Client: This site poses a mixed chemical problem. Greasy side chains lie beside several arginines, and a glutamate sits close to them, so a binder has to bury oily surface and handle charge of both signs. The target is a TonB family protein from Cellulophaga, perhaps one domain of it.
Target sequence: MLYNHTMKKIYVLALLFLAFQNVATAQQETIIEEIEIREVEDVEEMTEIPFSVLDIAPLFPGCENDSSEDKKDCFQQKIFDHISANFIYPEEAKKNNIQGRVFSRFIIDGTGKITNITVRGPHELLENEAKRITALIPNMLEPGQHGGEIVRTLYSIPLTFKL
The binder is a nanobody, numbered straight along its chain.
Starting nanobody: EVQLVESGGGLVQPGGSLRLSCAASGVTLDDGTMGWFRQAPGKGREFVATHSSIGGRGRTNYADSVKGRFTISRDNAGNSVYLQMNSLRAEDTAVYYCLFVPFEDGDFFSLVPYWGQGTQVTVSS

Co-folded model of the target and the binder:
Amino acid sequence: MLYNHTMKKIYVLALLFLAFQNVATAQQETIIEEIEIREVEDVEEMTEIPFSVLDIAPLFPGCENDSSEDKKDCFQQKIFDHISANFIYPEEAKKNNIQGRVFSRFIIDGTGKITNITVRGPHELLENEAKRITALIPNMLEPGQHGGEIVRTLYSIPLTFKL
Amino acid sequence: EVQLVESGGGLVQPGGSLRLSCAASGVTLDDGTMGWFRQAPGKGREFVATHSSIGGRGRTNYADSVKGRFTISRDNAGNSVYLQMNSLRAEDTAVYYCLFVPFEDGDFFSLVPYWGQGTQVTVSS
Repeated sequence: MLYNHTMKKIYVLALLFLAFQNVATAQQETIIEEIEIREVEDVEEMTEIPFSVLDIAPLFPGCENDSSEDKKDCFQQKIFDHISANFIYPEEAKKNNIQGRVFSRFIIDGTGKITNITVRGPHELLENEAKRITALIPNMLEPGQHGGEIVRTLYSIPLTFKL
Repeated sequence: EVQLVESGGGLVQPGGSLRLSCAASGVTLDDGTMGWFRQAPGKGREFVATHSSIGGRGRTNYADSVKGRFTISRDNAGNSVYLQMNSLRAEDTAVYYCLFVPFEDGDFFSLVPYWGQGTQVTVSS
């Protein structure tokens, strides 16, 4: 009689332990699936149009008096002037003969703000400089437009580091 | 010379599927923006989808009217981009154009867009 009561308690504890293990496993799988779904949904929920195919370019400060087509040219000239004025070859990169091309991609949002600066190059020292130069670009006076609607504008700046 | 050639258009019933292909020649598809625009009669070219790649990392963007129904993809080995179109509707009827905007084409600010000739998609009962 005492043996049977003790074995019953052991079975109950073992069943509770097994149920706990299964609950923990199921909860972990649910968390993983929810995270994956959220990461996918967070990617590219906003309409983004490449600058070169926009109907109306974002208005760069100083381009206020240009026509729609001239505003694209004015924007690109302002970007060139900005890079020229701010470019610094990193001294450590110079010392180590680190060269190459860096792409800096950014978004001009629906308010004209510069966002989502992403850089890709052969070395962090060059990438950091490209990011610095890009972060100094002033906000646009007006956003880009396409199909009569305000849109986010995708733009890329290639920077070549050559000694 | 860069050329983009679309294929895979045709006539399909509402709810059907089509897969558009865009083969590039004269350029290696690499870092840049690939995409699809469409033009219905009497309208301008409407944004459909883009995939913008830098260093093998991409951003995908869809028009609200096609989200959940259309999927853009790239095949770098085949130098091609695709648009899988599911659950097609009459309002998807248009000429579909492939776009490529390289991040570089030999010039610092030469972000010239390349367009294909277009492929007709007709969704009709």
What does it hold at the outset?

Consultant: In the model, CDR3 does most of the greasy work. Binder F108 and F109 pack around target F80, L111 on target Y155, and L99 and P113 on target V53. In CDR2, I54 lies on target R105 and R120, while R59 pairs with target E48. All of this is computed: both the structures and the effects on binding come from modeling, and no experiment has tested them.

Client: The first mutant carries I54->W in CDR2 and L111->Q in CDR3. How does it fare?

Consultant: It outperforms the start in silico, so both swaps enter the working design. W54 still covers target R105 and R120, and adds packing on target F103 and a hydrogen bond to T118. Q111 keeps its packing on target Y155 and gains a backbone hydrogen bond to target S52. Binder S52 loses its hydrogen bonds to target R105. A likely reason for the gain is that a broad aromatic ring covers arginine side chains better than isoleucine does, though the two swaps weren't separated.

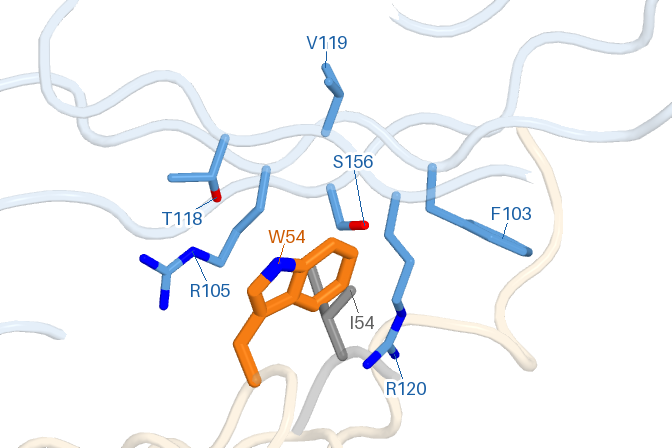
I54->W, with the old side chain gray, the new one orange and target residues including F103, R105, T118 and R120 blue. Here and below, any dashes link polar atoms that lie close in one sampled model; the text follows the consensus of the predictions, so the two can differ.

Client: Next, three swaps in and beside CDR2: T50->P, S52->R and G58->S.

Consultant: Predicted affinity falls sharply, and the working design stays as it was. Before the swaps, these three residues only graze the target, at E48, L154 and E39 respectively. The mutant has no trustworthy modeled placement, so its contacts can't explain the loss. One possible factor is charge, since R52 brings a positive group into a region that already holds target R105.

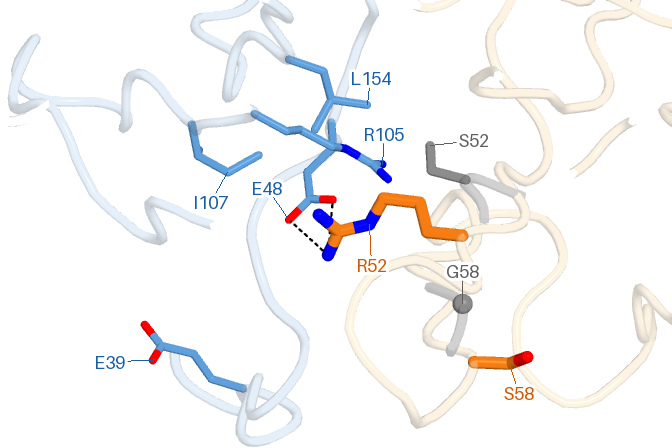
S52->R and G58->S, near target E39, E48, R105 and L154.

Client: Now CDR3, with F103->H and P113->G.

Consultant: This is a large predicted loss, and neither swap is kept. In the working design, binder F103 packs on target R105, L154 and S156 and makes a backbone hydrogen bond to S156, while P113 packs on target S52 and V53. The model can't place the mutant reliably. Histidine is more polar than phenylalanine and glycine has no side chain to pack, so lost greasy contact is a reasonable inference.

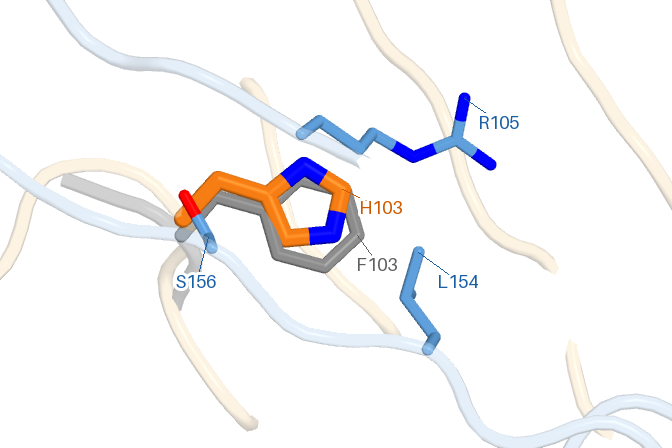
F103->H, beside target R105, L154 and S156.

Client: The following mutant combines D31->K in CDR1 with F108->Y and Q111->K in CDR3.

Consultant: It comes out far behind in the prediction, and the working design is unchanged. D31 had formed a salt bridge with target R120, F108 sat among target I79, F80, I83, I157 and P158, and Q111 touched Y155. No dependable pose replaces these contacts. The clearest suspect is D31->K, which sets a positive charge against an arginine, but the trial can't isolate it.

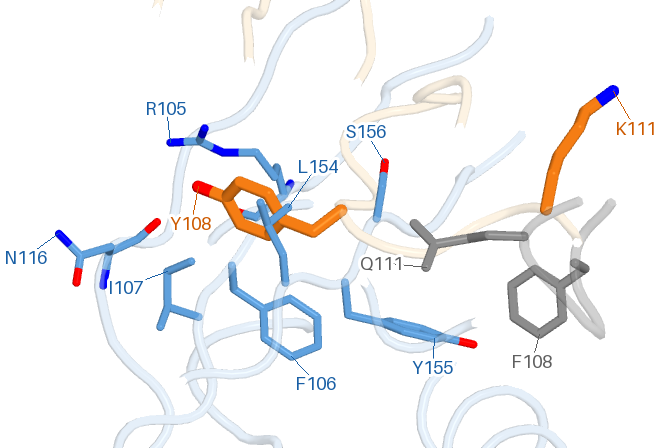
F108->Y and Q111->K, laid onto the earlier design's pose near target Y155 and S156.

Client: Two more CDR3 swaps, G106->D and F108->V?

Consultant: Together they are predicted to be helpful, and both join the working design. G106 had no steady contact, whereas D106 forms a salt bridge with target R101. V108 gives up nearly all of F108's packing and only grazes target P158. The binder also shifts its pose, and F109 now covers target I79, F80, I83, I157 and P158. The new pairing of opposite charges probably contributes, with F109 making up for the lost ring.

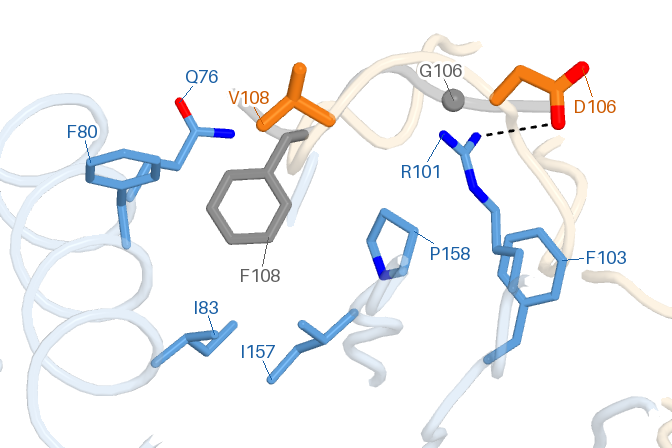
F108->V and G106->D, with target F80, I83, R101 and P158 nearby.

Client: What about L99->A with F109->W, also in CDR3?

Consultant: The mutant underperforms badly in silico and is set aside. A99 loses the packing on target V53. W109 holds on to target F80 and touches Q76, but loses I79, I83, I157 and P158, along with F109's backbone hydrogen bonds to Q76 and Y155. The framework's contacts with target H146 go too. Tryptophan's extra bulk may not fit the place phenylalanine fills, and alanine is too small to replace leucine's contact.

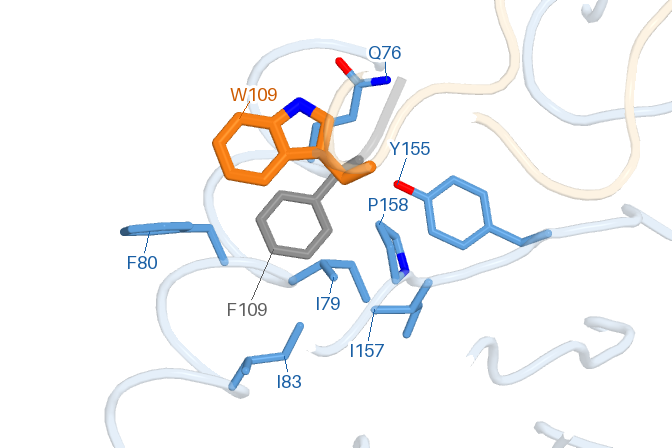
F109->W, among target Q76, I79, F80, I83 and P158.

Client: Then S52->E and R57->P in CDR2, with D105->S in CDR3.

Consultant: A large predicted gain, and all three swaps are carried forward. E52 forms a salt bridge with target R105 and packs on L154, although it also lies near the like-charged target E48. Residue 57 has no steady contact before or after, and residue 105 only brushes target R101, F103 and P158 either way. Binder F37 gains packing on target I49 and V53, while R59 loses some contact with M46 and E48. Opposite charge at R105 is the most visible explanation, but the share owed to each swap is unknown.

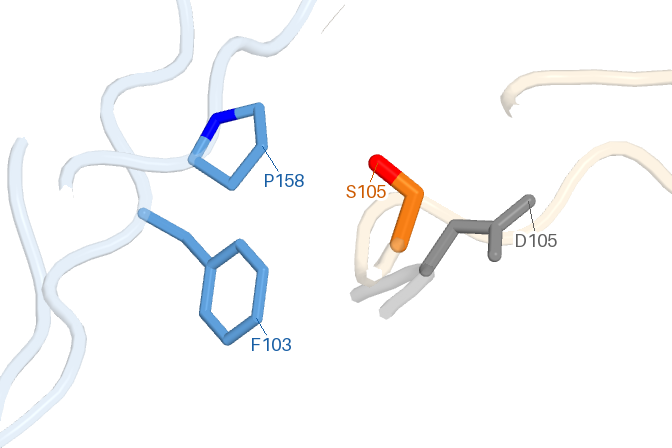
D105->S, near target F103 and P158.

Client: Starting from that working design, S105->I and D106->P?

Consultant: Predicted affinity drops a long way, so neither is adopted. I105 does pack on target Y155, and binder F103 picks up target F103 and R120. Against that, P106 can't keep the salt bridge with target R101, and binder E104 loses its own with target R120. The likely lesson is that the added greasy contact doesn't pay for two lost charge pairs.

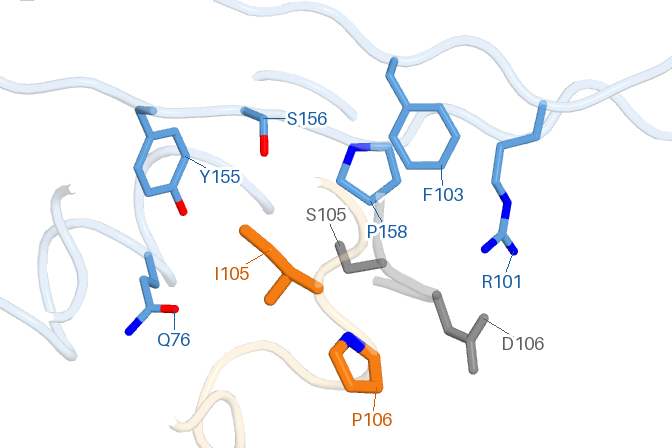
S105->I and D106->P, near target R101, Y155 and P158.

Client: A different trio in the same loop: S105->Y, F109->H and Q111->L.

Consultant: It lands far behind in the prediction, and the working design holds. Y105 looks busy, with a backbone hydrogen bond to target R101, a side-chain hydrogen bond to the backbone of S156, and packing on P158. H109, however, swaps packing on target Q76, Q77 and F80 for a hydrogen bond to Q77. L111 packs on target S52 and Y155 but loses Q111's hydrogen bond to the S156 backbone. Replacing a greasy ring with a more polar one near F80 may be what costs most.

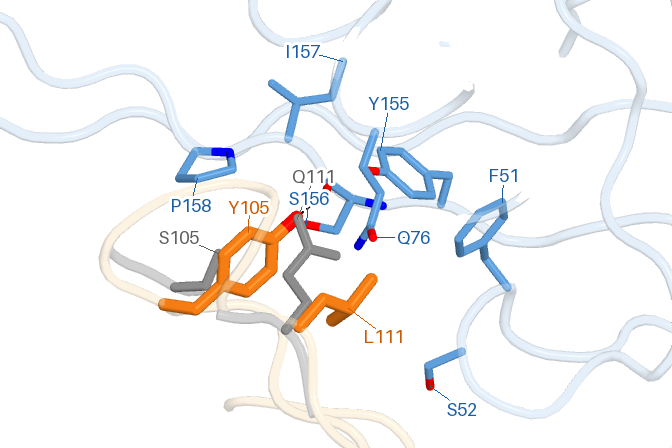
S105->Y and Q111->L, with the old binder laid onto the new pose near target Y155, S156 and P158.

Client: Now an acid in CDR2 and a longer one in CDR3: G55->D and D107->E.

Consultant: This pair is predicted to be harmful, and the working design doesn't change. D55 merely brushes target T118, and E107 finds no steady partner. Elsewhere, binder D31 loses its salt bridge with target R120 and F37 its packing on I49, while F109 gains contacts with Q76, I79 and Y155. Extra negative charge seems to help little when it forms no salt bridge of its own.

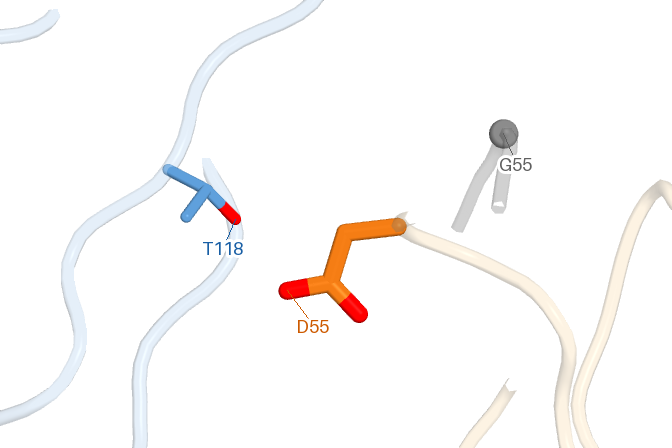
G55->D, with the old binder laid onto the new pose beside target T118.

Client: D31->E and T33->I in CDR1, plus D107->P in CDR3?

Consultant: The mutant falls behind in silico, and none of the three is kept. E31 preserves the salt bridge with target R120, and I33 adds target L154 to the packing on P50. The losses are in CDR3: D106 no longer pairs with target R101, and the backbone hydrogen bonds from F103 to S156 and from V108 to Q76 disappear. Proline is rigid, so P107 may disturb its neighbors, though that remains a guess.

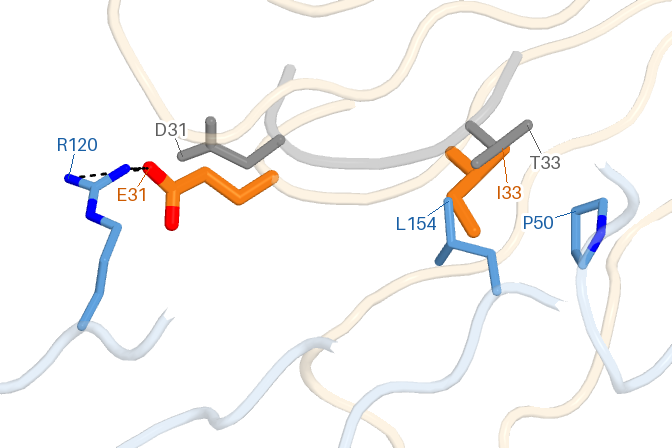
T33->I and D31->E, near target P50, R120 and L154.

Client: T33->I again, this time with L99->Y.

Consultant: Again a predicted loss, and the working design stands. The contacts don't explain it. I33 packs on target P50 and L154, Y99 packs on P50 as well as V53, and binder T50 gains a hydrogen bond to the backbone of E48. More contacts on paper don't guarantee a better prediction.

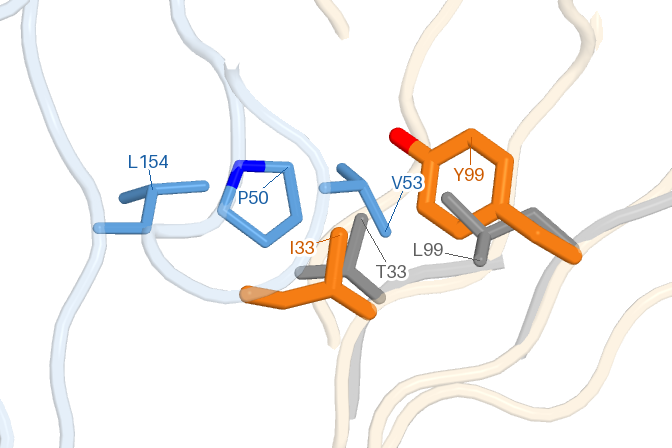
T33->I and L99->Y, against target P50, V53 and L154.

Client: Three trims in CDR3: V101->A, V108->T and F109->L.

Consultant: They come out behind in the prediction and are dropped. A101 still packs on target P50, but T108 loses V108's packing on Q76 and I79 and its backbone hydrogen bond to Q76. L109 keeps only target F80. The charge pairs rearrange as well, with E104 moving from target R120 to R101 and D106 losing R101. Smaller or more polar side chains probably leave this greasy patch less well covered.

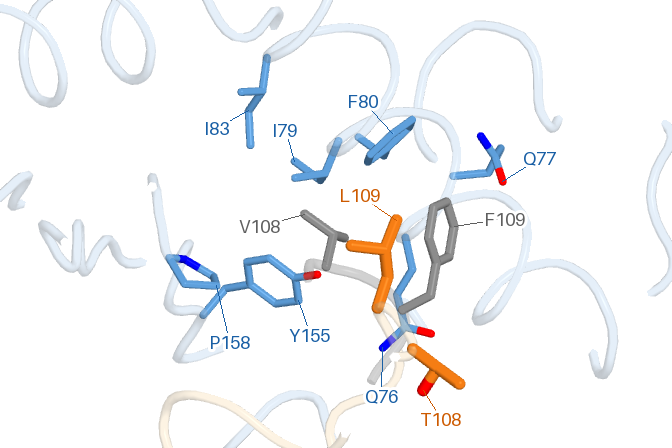
F109->L and V108->T, near target Q76, I79 and F80.

Client: And F103->L with V108->P?

Consultant: Predicted affinity falls, so the working design remains. L103 packs on target F103 but gives up R105 and S156, including the backbone hydrogen bond to S156. P108 touches target P158 in place of Q76 and I79, and the D106 salt bridge with R101 is lost. Leucine has no aromatic ring to lay against R105, which may be part of the cost.

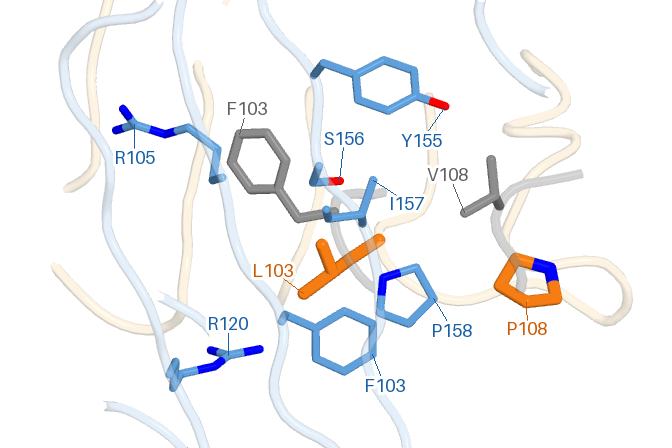
F103->L and V108->P, near target F103, R105, S156 and P158.

Client: A larger side chain in CDR1, T33->W, together with V101->M in CDR3.

Consultant: The pair underperforms in silico and isn't carried forward. W33 reaches target I49, P50 and L154 and hydrogen-bonds to the backbone of E48, while M101 still packs on P50. In exchange, binder F37 loses target V53 and N61 loses its packing on E48. Tryptophan's bulk may be pushing neighboring contacts aside.

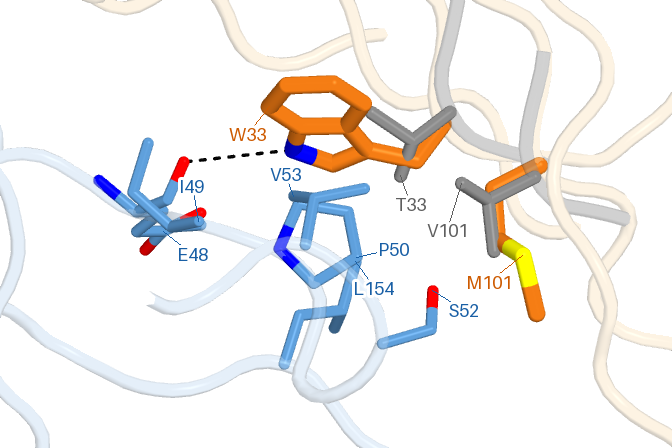
T33->W and V101->M, near target E48, I49, P50 and L154.

Client: L99->F and D107->F, both in CDR3?

Consultant: That is a heavy predicted loss, and both are rejected. F99 keeps target V53 and adds P50, while F107 has no steady contact. V108 loses its packing and backbone hydrogen bond at target Q76, and F37 loses I49. An exposed greasy ring at 107 may be unfavorable, but the contacts only partly account for so large a drop.

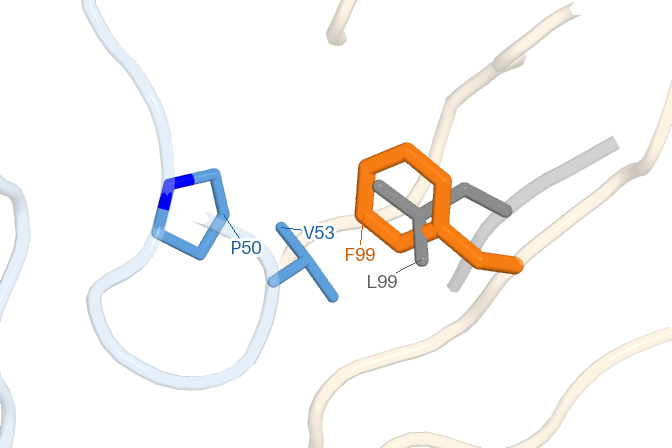
L99->F, against target P50 and V53.

Client: Which design is best overall?

Consultant: The mutant that brought in E52, P57 and S105, on top of W54, Q111, D106 and V108. It is predicted to be far better than the start.
Final nanobody: EVQLVESGGGLVQPGGSLRLSCAASGVTLDDGTMGWFRQAPGKGREFVATHESWGGPGRTNYADSVKGRFTISRDNAGNSVYLQMNSLRAEDTAVYYCLFVPFESDDVFSQVPYWGQGTQVTVSS

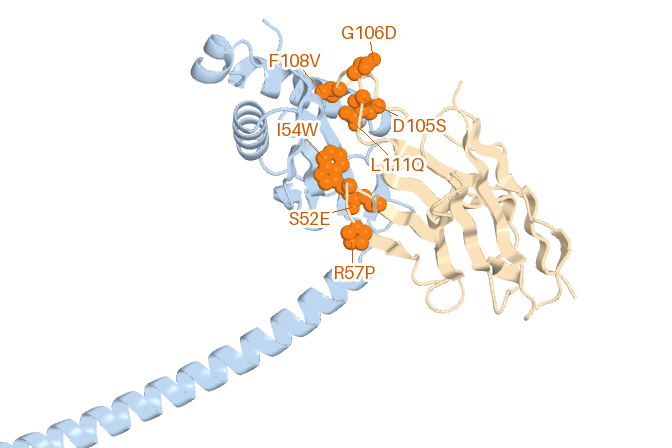
The whole final complex, with the target pale blue, the binder pale orange and the side chains that differ from the start shown as orange spheres.

Client: So what does this target want from a binder?

Consultant: The predictions favor acids that meet its arginines: D31 and E104 at target R120, E52 at R105, and D106 at R101. Placement matters, since D55 found no partner. R59 answers target E48. W54 suits the surface around R105 and R120.

For the greasy patches, they favor phenylalanine at 109 by target F80, where W, H and L all sit in losing mutants, and at 103, where H and L do. Valine at 108 appears in the best design, while Y, T and P all accompany losses. Leucine at 99 serves target V53 better than A, Y or F in the combinations tried, and Q111 outlasts K and L.

What to avoid is positive charge at 31 or 52, proline at 106, and bulk at 33 or 105, even where it adds contacts. D107 is also best left alone, despite touching little. Most of these swaps were tried in company, so each single-position lesson is provisional.